Target, the heat shock protein HslJ from Brucellaceae (possibly one domain of it): MPFNFTKLIQPAALSAGLLLASFGATQAAETGIYGNWVAERIQGQKVSAKVQSTLDIAKDGNITGNAGCNQYMGGMEIKGETIKVQPAGSTRMACPPAQMQQDSKFHAALGTVTSWKISKGKLILTDAKKREVLRLKRV

Starting binder, a nanobody: EVQLVESGGGLVQTGGSLRLSCTASGSDSGFSTQGWYRQVPGTQYELVAGIDEDGSTLYEDSVKGRFTISRDNAKNTLYLQMNSLKPEDTGMYYCAGYSPARRRWSWGQGTQVTVSS

This is the structural model for those sequences.
Amino acid sequence: MPFNFTKLIQPAALSAGLLLASFGATQAAETGIYGNWVAERIQGQKVSAKVQSTLDIAKDGNITGNAGCNQYMGGMEIKGETIKVQPAGSTRMACPPAQMQQDSKFHAALGTVTSWKISKGKLILTDAKKREVLRLKRV
Amino acid sequence: EVQLVESGGGLVQTGGSLRLSCTASGSDSGFSTQGWYRQVPGTQYELVAGIDEDGSTLYEDSVKGRFTISRDNAKNTLYLQMNSLKPEDTGMYYCAGYSPARRRWSWGQGTQVTVSS
Repeated sequence: MPFNFTKLIQPAALSAGLLLASFGATQAAETGIYGNWVAERIQGQKVSAKVQSTLDIAKDGNITGNAGCNQYMGGMEIKGETIKVQPAGSTRMACPPAQMQQDSKFHAALGTVTSWKISKGKLILTDAKKREVLRLKRV
Repeated sequence: EVQLVESGGGLVQTGGSLRLSCTASGSDSGFSTQGWYRQVPGTQYELVAGIDEDGSTLYEDSVKGRFTISRDNAKNTLYLQMNSLKPEDTGMYYCAGYSPARRRWSWGQGTQVTVSS
């Protein structure tokens, strides 16, 4: 089981008195880069439904996650739309080939990121040529 | 400037133990996430163990049950207790931490661990 330092916490509306629990206190209105993300596309390819690649971006710029097999740590220096990714490394355990392949593609894509945008609630990370290299949905 | 200084490395026989220490000094020396990394020359760095702000830990599979990361906030020191050492644990060990104040990772200079047969 991947151990997530920032926790893959699905926002659940915890209504003790219940009030208006039916309001769907969703987190869908968040528009910034910060938060917990799961990849939907890596380098233009849909990810496998069975292999999860995550990116947790803290407000202080710390990033953590699981790239597909191995957990990783790093940082993002974010200035406006521009990003500078600072890798800090990952574990090196062995996994089945599909997980290892997605892990490798995620790291390669993340290493090319220089900018970001939000489009229809998705985080789009782009390279120096403005090509989408990661597309992620908010968790 | 924040400096991280590792100590406690050395030569030890297979099955032995070492305790690595990493002391942070300088202004703005708080870290949110910290970790120990190792490298055998000519290879990539490997995250060996990590600890986050709330004390949650992670470990590389090959060290689980043998290594323990811990932190003493009163001493501003990060530890790696390494038990049941194997020759494949040989390498240069670095501590590192993410500084919220500086918005970047800081790294120590490393301490050598050598495990002989």

The site is mostly made of target strands, spanning Gly61 to Thr64, Gln71 to Lys79, and Gln86, Ala88 and Gly89. Loops contribute Asp60 and Ser90 to Met93. Numbering runs sequentially along each chain, not by an antibody scheme, and every swap is in the binder. All structures and outcomes here are model predictions, so experiments might tell a different story.

## Variant 1: positions 50 and 103

Q: What happens with Gly50 to Ser in CDR2, together with Arg103 to Lys in CDR3?

A: The variant is a far poorer predicted binder. Gly50 has no steady contact, while Arg103 lies against target Asp60 and hydrogen-bonds to the backbone of target Lys59. After the swaps, no reliable pose emerges, and neither can be blamed alone.

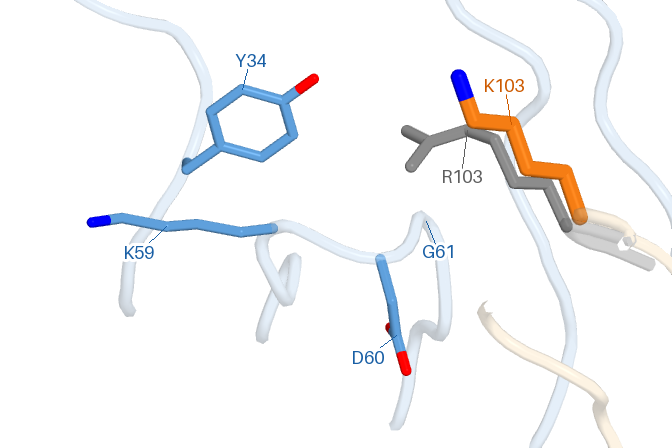
Arg103 to Lys, overlaid on the earlier pose near target Lys59, Asp60 and Gly61, with the old side chain gray, the new one orange and target residues blue. Here and below, any dashes link polar atoms that lie close in one sampled model; a bond that most other predictions lack is treated as absent in the text.

## Variant 2: position 105

Q: How does Trp105 to Asn in CDR3 fare?

A: It gives a far poorer predicted binder. The tryptophan covers target Met73, Gly74 and Ala88 and hydrogen-bonds to the Gly74 backbone. With asparagine, the binder cannot be placed confidently. A small polar group probably cannot replace a broad ring on this surface.

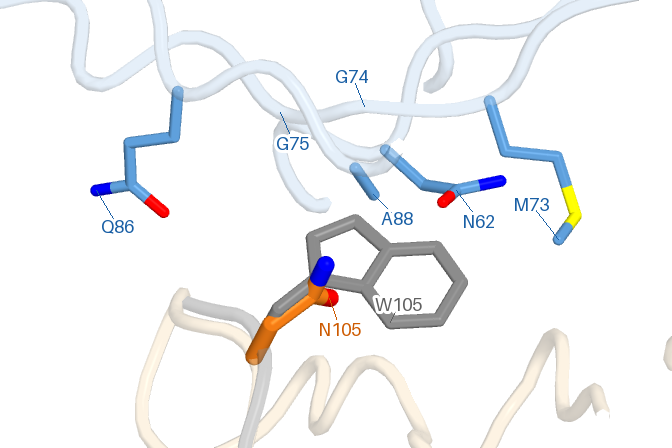
Trp105 to Asn, overlaid on the earlier pose near target Met73, Gly74 and Ala88.

## Variant 3: position 57

Q: What does Thr57 to Phe do in CDR2?

A: Predicted binding is about the same, so the starting design stays. Threonine only grazes target Phe3, and phenylalanine finds no steady partner. Binder Tyr98 loses its hydrogen bond to the target Asn62 backbone, at no evident cost.

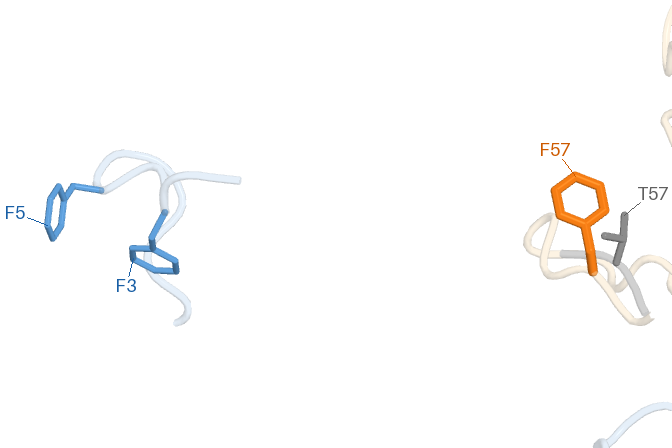
Thr57 to Phe, with target Phe3 and Phe5.

## Variant 4: position 53

Q: And Glu53 to Ser, also in CDR2?

A: This is a far better predicted binder and becomes the best design so far. Neither residue steadily touches the target, so direct contacts do not explain it.

Elsewhere, binder Ser32 gains a hydrogen bond to target Asp60, and binder Arg103 gains one to that residue's backbone. Binder Arg104 loses its salt bridge to target Glu77, and Tyr98 its bond to the target Asn62 backbone. Shedding a negative charge may help the loops settle beside the acidic Asp60.

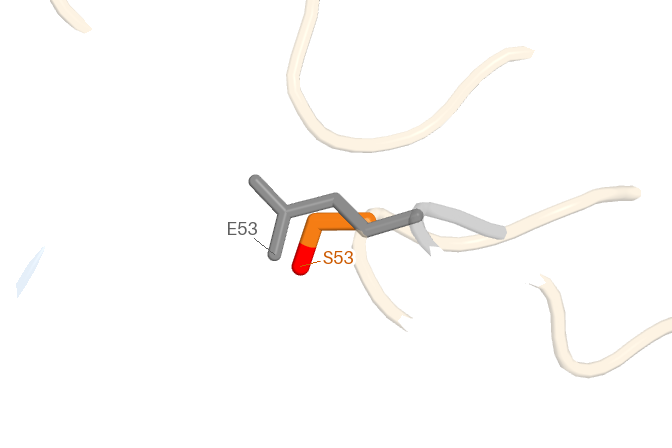
Glu53 to Ser, with no target residue near enough to draw.

## Variant 5: position 58

Q: With Ser53 carried forward, what comes of Leu58 to Ile in CDR2?

A: The result is a poorer predicted binder. Both side chains rest on target Gln71, so the contacts offer no clear reason. Isoleucine branches closer to the backbone and may fit less comfortably.

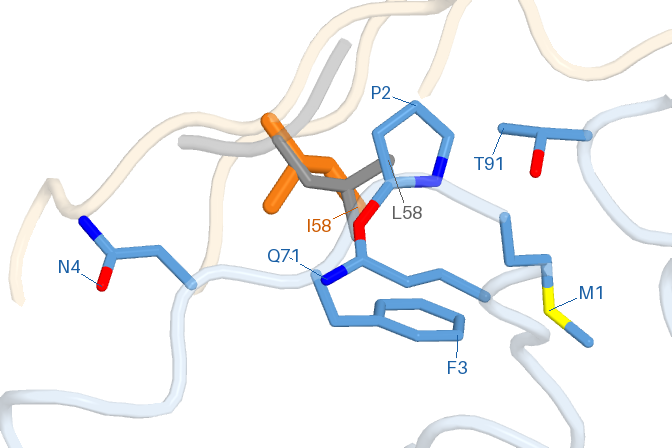
Leu58 to Ile, with target Phe3, Gln71 and Thr91.

## Variant 6: position 104

Q: What is the effect of Arg104 to Gln in CDR3?

A: The variant is neither a better nor a poorer predicted binder, and it is not kept. Either residue just brushes target Gln86. The salt bridge to target Glu77 is already gone, so the charge probably has little left to do.

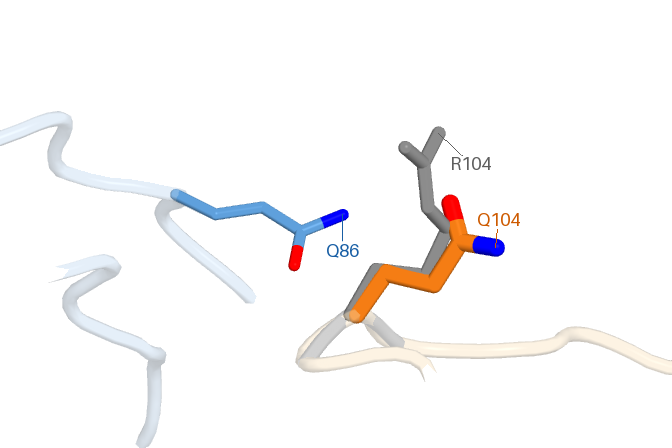
Arg104 to Gln, beside target Gln86.

## Variant 7: position 98

Q: How does Tyr98 to Arg in CDR3 turn out?

A: A far poorer predicted binder results. Tyrosine lies across target Asp60, Gly61, Asn62 and Gly75, hydrogen-bonding to the Asp60 backbone. Arginine yields no trustworthy pose. Despite the nearby acid, this patch seems to need a flat ring more than a positive charge.

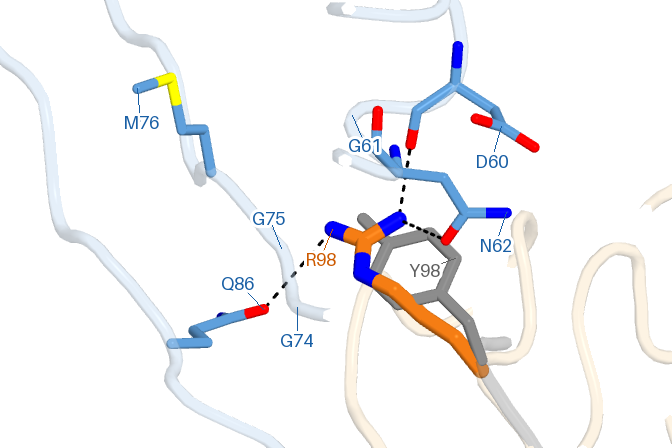
Tyr98 to Arg, with target Asp60, Gly61, Asn62 and Gly75.

## Variant 8: position 98

Q: What about Tyr98 to Trp?

A: Tryptophan makes a far better predicted binder, now the best design so far. It keeps the hydrogen bond to the target Asp60 backbone and the packing on Gly61, Asn62 and Gly75, while trading packing on Asp60 for Gln86. Glycines leave the strand backbone exposed, and the wider ring plausibly covers it more fully.

Binder Arg103 also gives up its bond to the target Asp60 backbone and settles against target Glu77, near the like-charged Lys79.

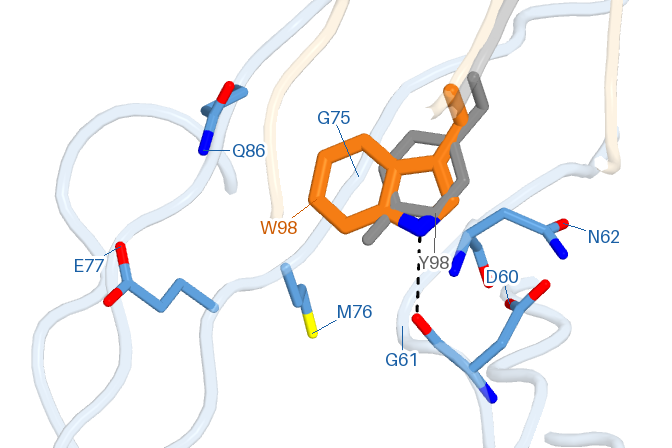
Tyr98 to Trp, with target Asp60, Gly61, Asn62, Gly75 and Gln86.

## Variant 9: positions 50 and 105

Q: On the design carrying Ser53 and Trp98, what follows from Gly50 to Tyr plus Trp105 to Leu?

A: Together they make a poorer predicted binder. Tyr50 packs against target Thr64 and Met73, where glycine only skims Met73. Leu105 keeps a backbone hydrogen bond to target Gln86 and packs on Gln86 and Ala88, but loses the tryptophan's hold on Met73 and Gly74. That loss may outweigh the new packing, though the two swaps cannot be separated.

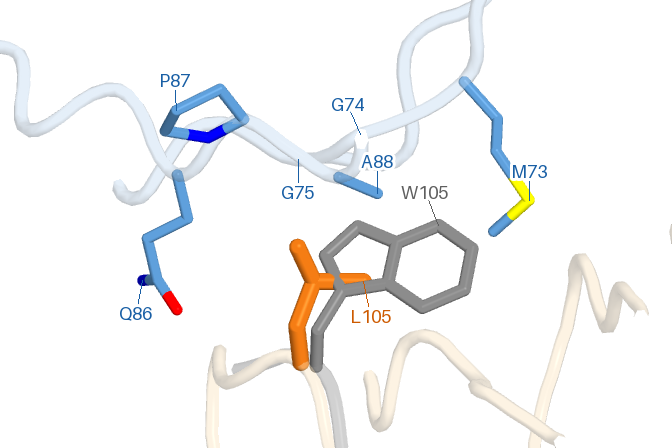
Trp105 to Leu, with target Met73, Gly74, Gln86 and Ala88.

## Variant 10: positions 58 and 103

Q: What do Leu58 to Tyr and Arg103 to Gly do together?

A: The pair produces a far poorer predicted binder. Tyr58 touches target Gln71 and Met73, just as leucine does. Gly103 retains the backbone hydrogen bond to target Gln86 but cannot reach Glu77, and binder Tyr37 loses contact with target Met73. Lost packing, a looser CDR3 or a bulkier residue 58 could each contribute.

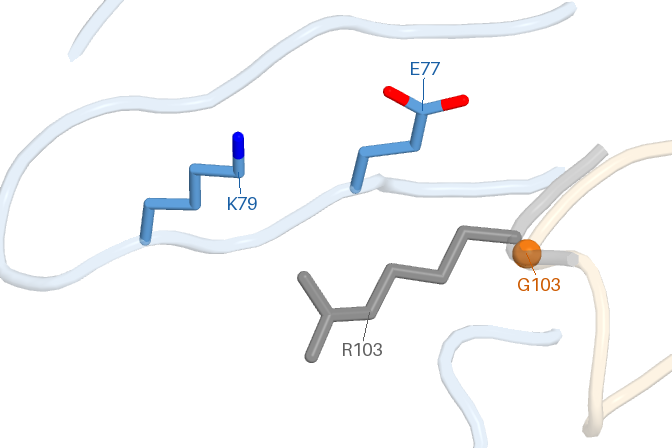
Arg103 to Gly, with target Glu77 and Lys79.

## Variant 11: position 50

Q: How does Gly50 to Leu fare on its own?

A: It is a far poorer predicted binder. Glycine sits at the edge of target Met73, and leucine leaves the complex without a dependable pose. Crowding is possible, but the larger tyrosine does dock in variant 9, alongside a smaller residue 105, so size alone may not explain it.

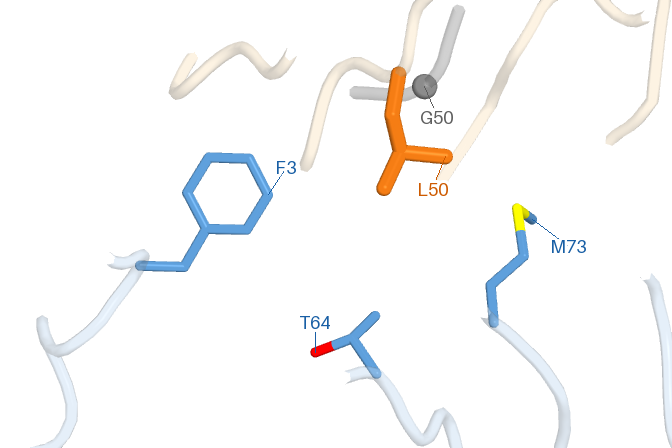
Gly50 to Leu, with target Phe3, Thr64 and Met73.

## Variant 12: position 30

Q: What happens with Gly30 to Asp in CDR1?

A: Predicted binding is essentially unchanged, and Gly30 stays. Neither residue has a steady target contact, which likely explains the tolerance. Binder Arg103 is no longer close to target Lys79, without apparent benefit.

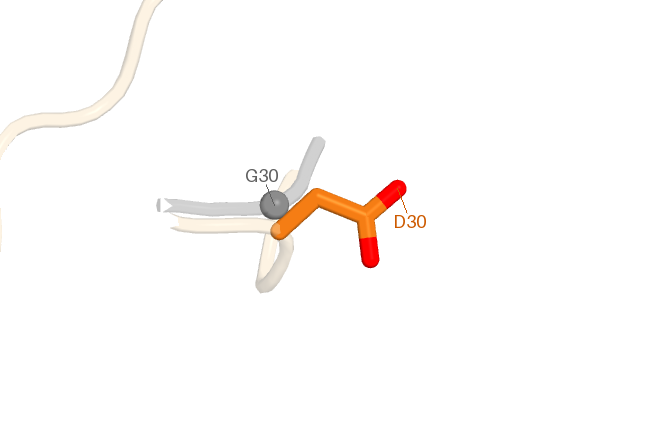
Gly30 to Asp, with no target residue within drawing range.

## Variant 13: position 35

Q: And Gly35 to Thr, further along CDR1?

A: This swap gives a far poorer predicted binder. Threonine packs against target Met73, which glycine only grazes, but binder Tyr37 loses its own contact there. The added side chain may intrude on space the methionine needs.

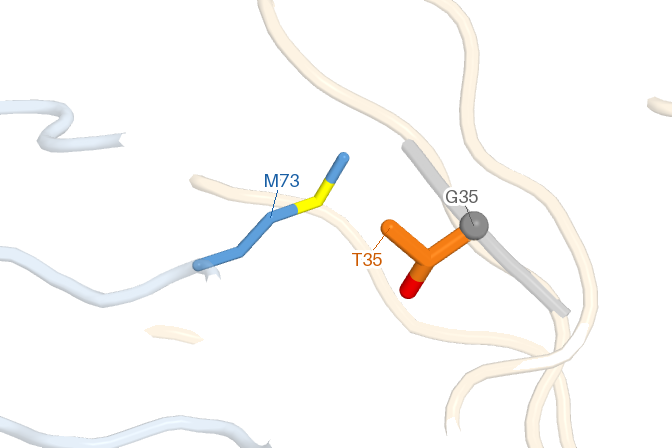
Gly35 to Thr beside target Met73, with the old binder overlaid on the new pose.

## Variant 14: position 98

Q: What does Trp98 to His do?

A: With histidine, the design is a far poorer predicted binder. The smaller ring touches target Asp60, Gly61 and Asn62 but no longer reaches Gly75 or Gln86, and its hydrogen bond moves from the Asp60 backbone to that of Asn62. Binder Arg103 also leaves target Glu77 and Gln86. The pattern here suggests that broad aromatic coverage matters.

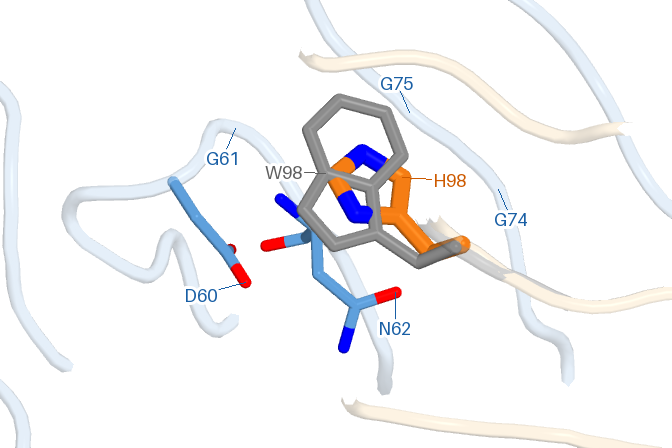
Trp98 to His near target Asp60, Gly61, Asn62 and Gly75, with the old binder overlaid on the new pose.

## Variant 15: position 34

Q: How does Gln34 to Glu in CDR1 turn out?

A: The variant is a far poorer predicted binder. Glutamine scarcely touches target Met73, whereas glutamate hydrogen-bonds to target Asn62. However, binder Thr33 loses its packing on target Met73, and binder Gln44 on target Arg92. One new bond may not repay those losses and the cost of bringing a charge into the interface.

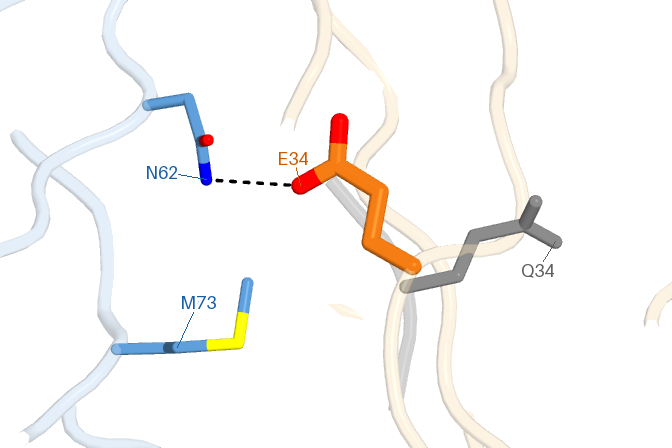
Gln34 to Glu, with target Asn62 and Met73.

## Variant 16: positions 33 and 52

Q: What comes of Thr33 to Leu in CDR1 with Asp52 to Asn in CDR2?

A: The pair makes a better predicted binder and is kept as the best design so far. Leu33 gives up threonine's hydrogen bond to target Asn62, keeps the packing on Asn62 and Met73, and adds Thr64. Asn52 hydrogen-bonds to target Asn62, where aspartate has no steady contact. Binder Trp105 loses its bond to the target Gly74 backbone.

The swaps may be complementary, one adding nonpolar packing and the other a neutral polar partner, but neither is tested alone.

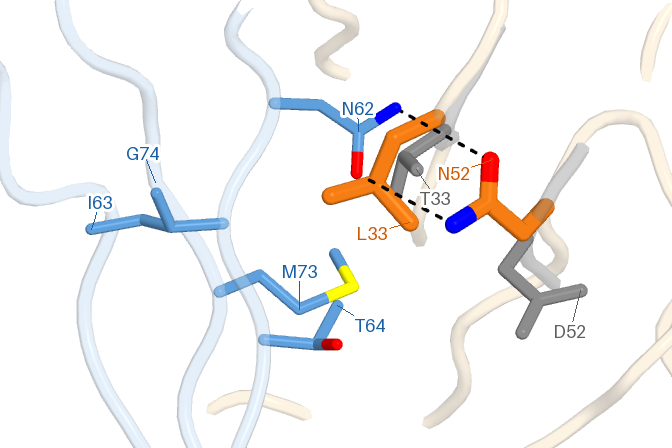
Thr33 to Leu and Asp52 to Asn, with target Asn62, Thr64 and Met73.

## Variant 17: position 35

Q: With Leu33 and Asn52 in place, what does Gly35 to Glu do?

A: It yields a far poorer predicted binder. Glycine lightly touches target Met73, and with glutamate no convincing pose is found. As with threonine, room is probably short, and a charge would suit the nonpolar methionine badly.

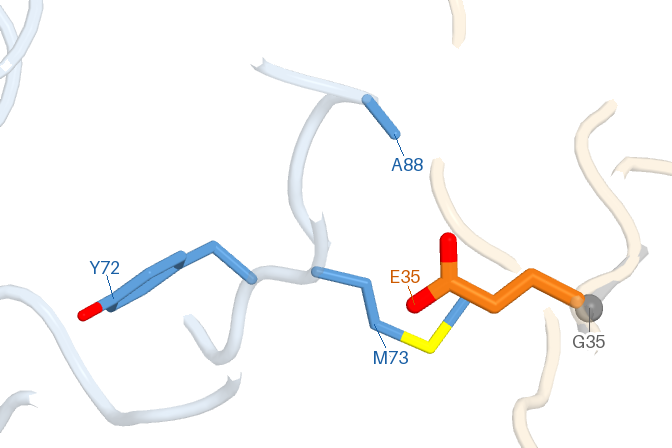
Gly35 to Glu, overlaid on the earlier pose near target Tyr72, Met73 and Ala88.

## The resulting design

The best overall is variant 16, carrying Thr33 to Leu, Asp52 to Asn, Glu53 to Ser and Tyr98 to Trp. It is a far better predicted binder than the start, with a confidently modelled interface.

Final sequence: EVQLVESGGGLVQTGGSLRLSCTASGSDSGFSLQGWYRQVPGTQYELVAGINSDGSTLYEDSVKGRFTISRDNAKNTLYLQMNSLKPEDTGMYYCAGWSPARRRWSWGQGTQVTVSS

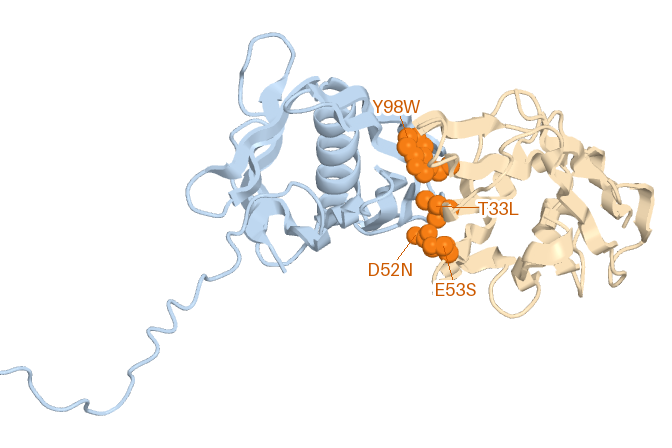
The whole final complex, with the target pale blue, the binder pale orange and side chains that differ from the start as orange spheres.

## What this target wants

The predictions favor broad aromatic rings on the target's glycine-rich strands: binder Trp98 over Gly61, Asn62 and Gly75, and binder Trp105 over Met73, Gly74 and Ala88. Binder Leu33, Tyr37, Leu47 and Leu58 add nonpolar packing around target Met73. Framework residues, including Leu47 and Glu60, also hold the target loop from Ser90 to Met93, though no variant tests them.

Near target Asp60 and Asn62, the predictions favor neutral hydrogen-bonding partners such as binder Ser32 and Asn52, along with serine over glutamate at binder position 53. Arg103 is worth retaining, although it is only swapped in pairs. Binder positions 30, 57 and 104 tolerate the swaps tried without gain.

The changes to avoid, by these predictions, are smaller or non-aromatic residues at binder positions 98 and 105, side chains in place of Gly35 or Gly50, glutamate at 34 and isoleucine at 58.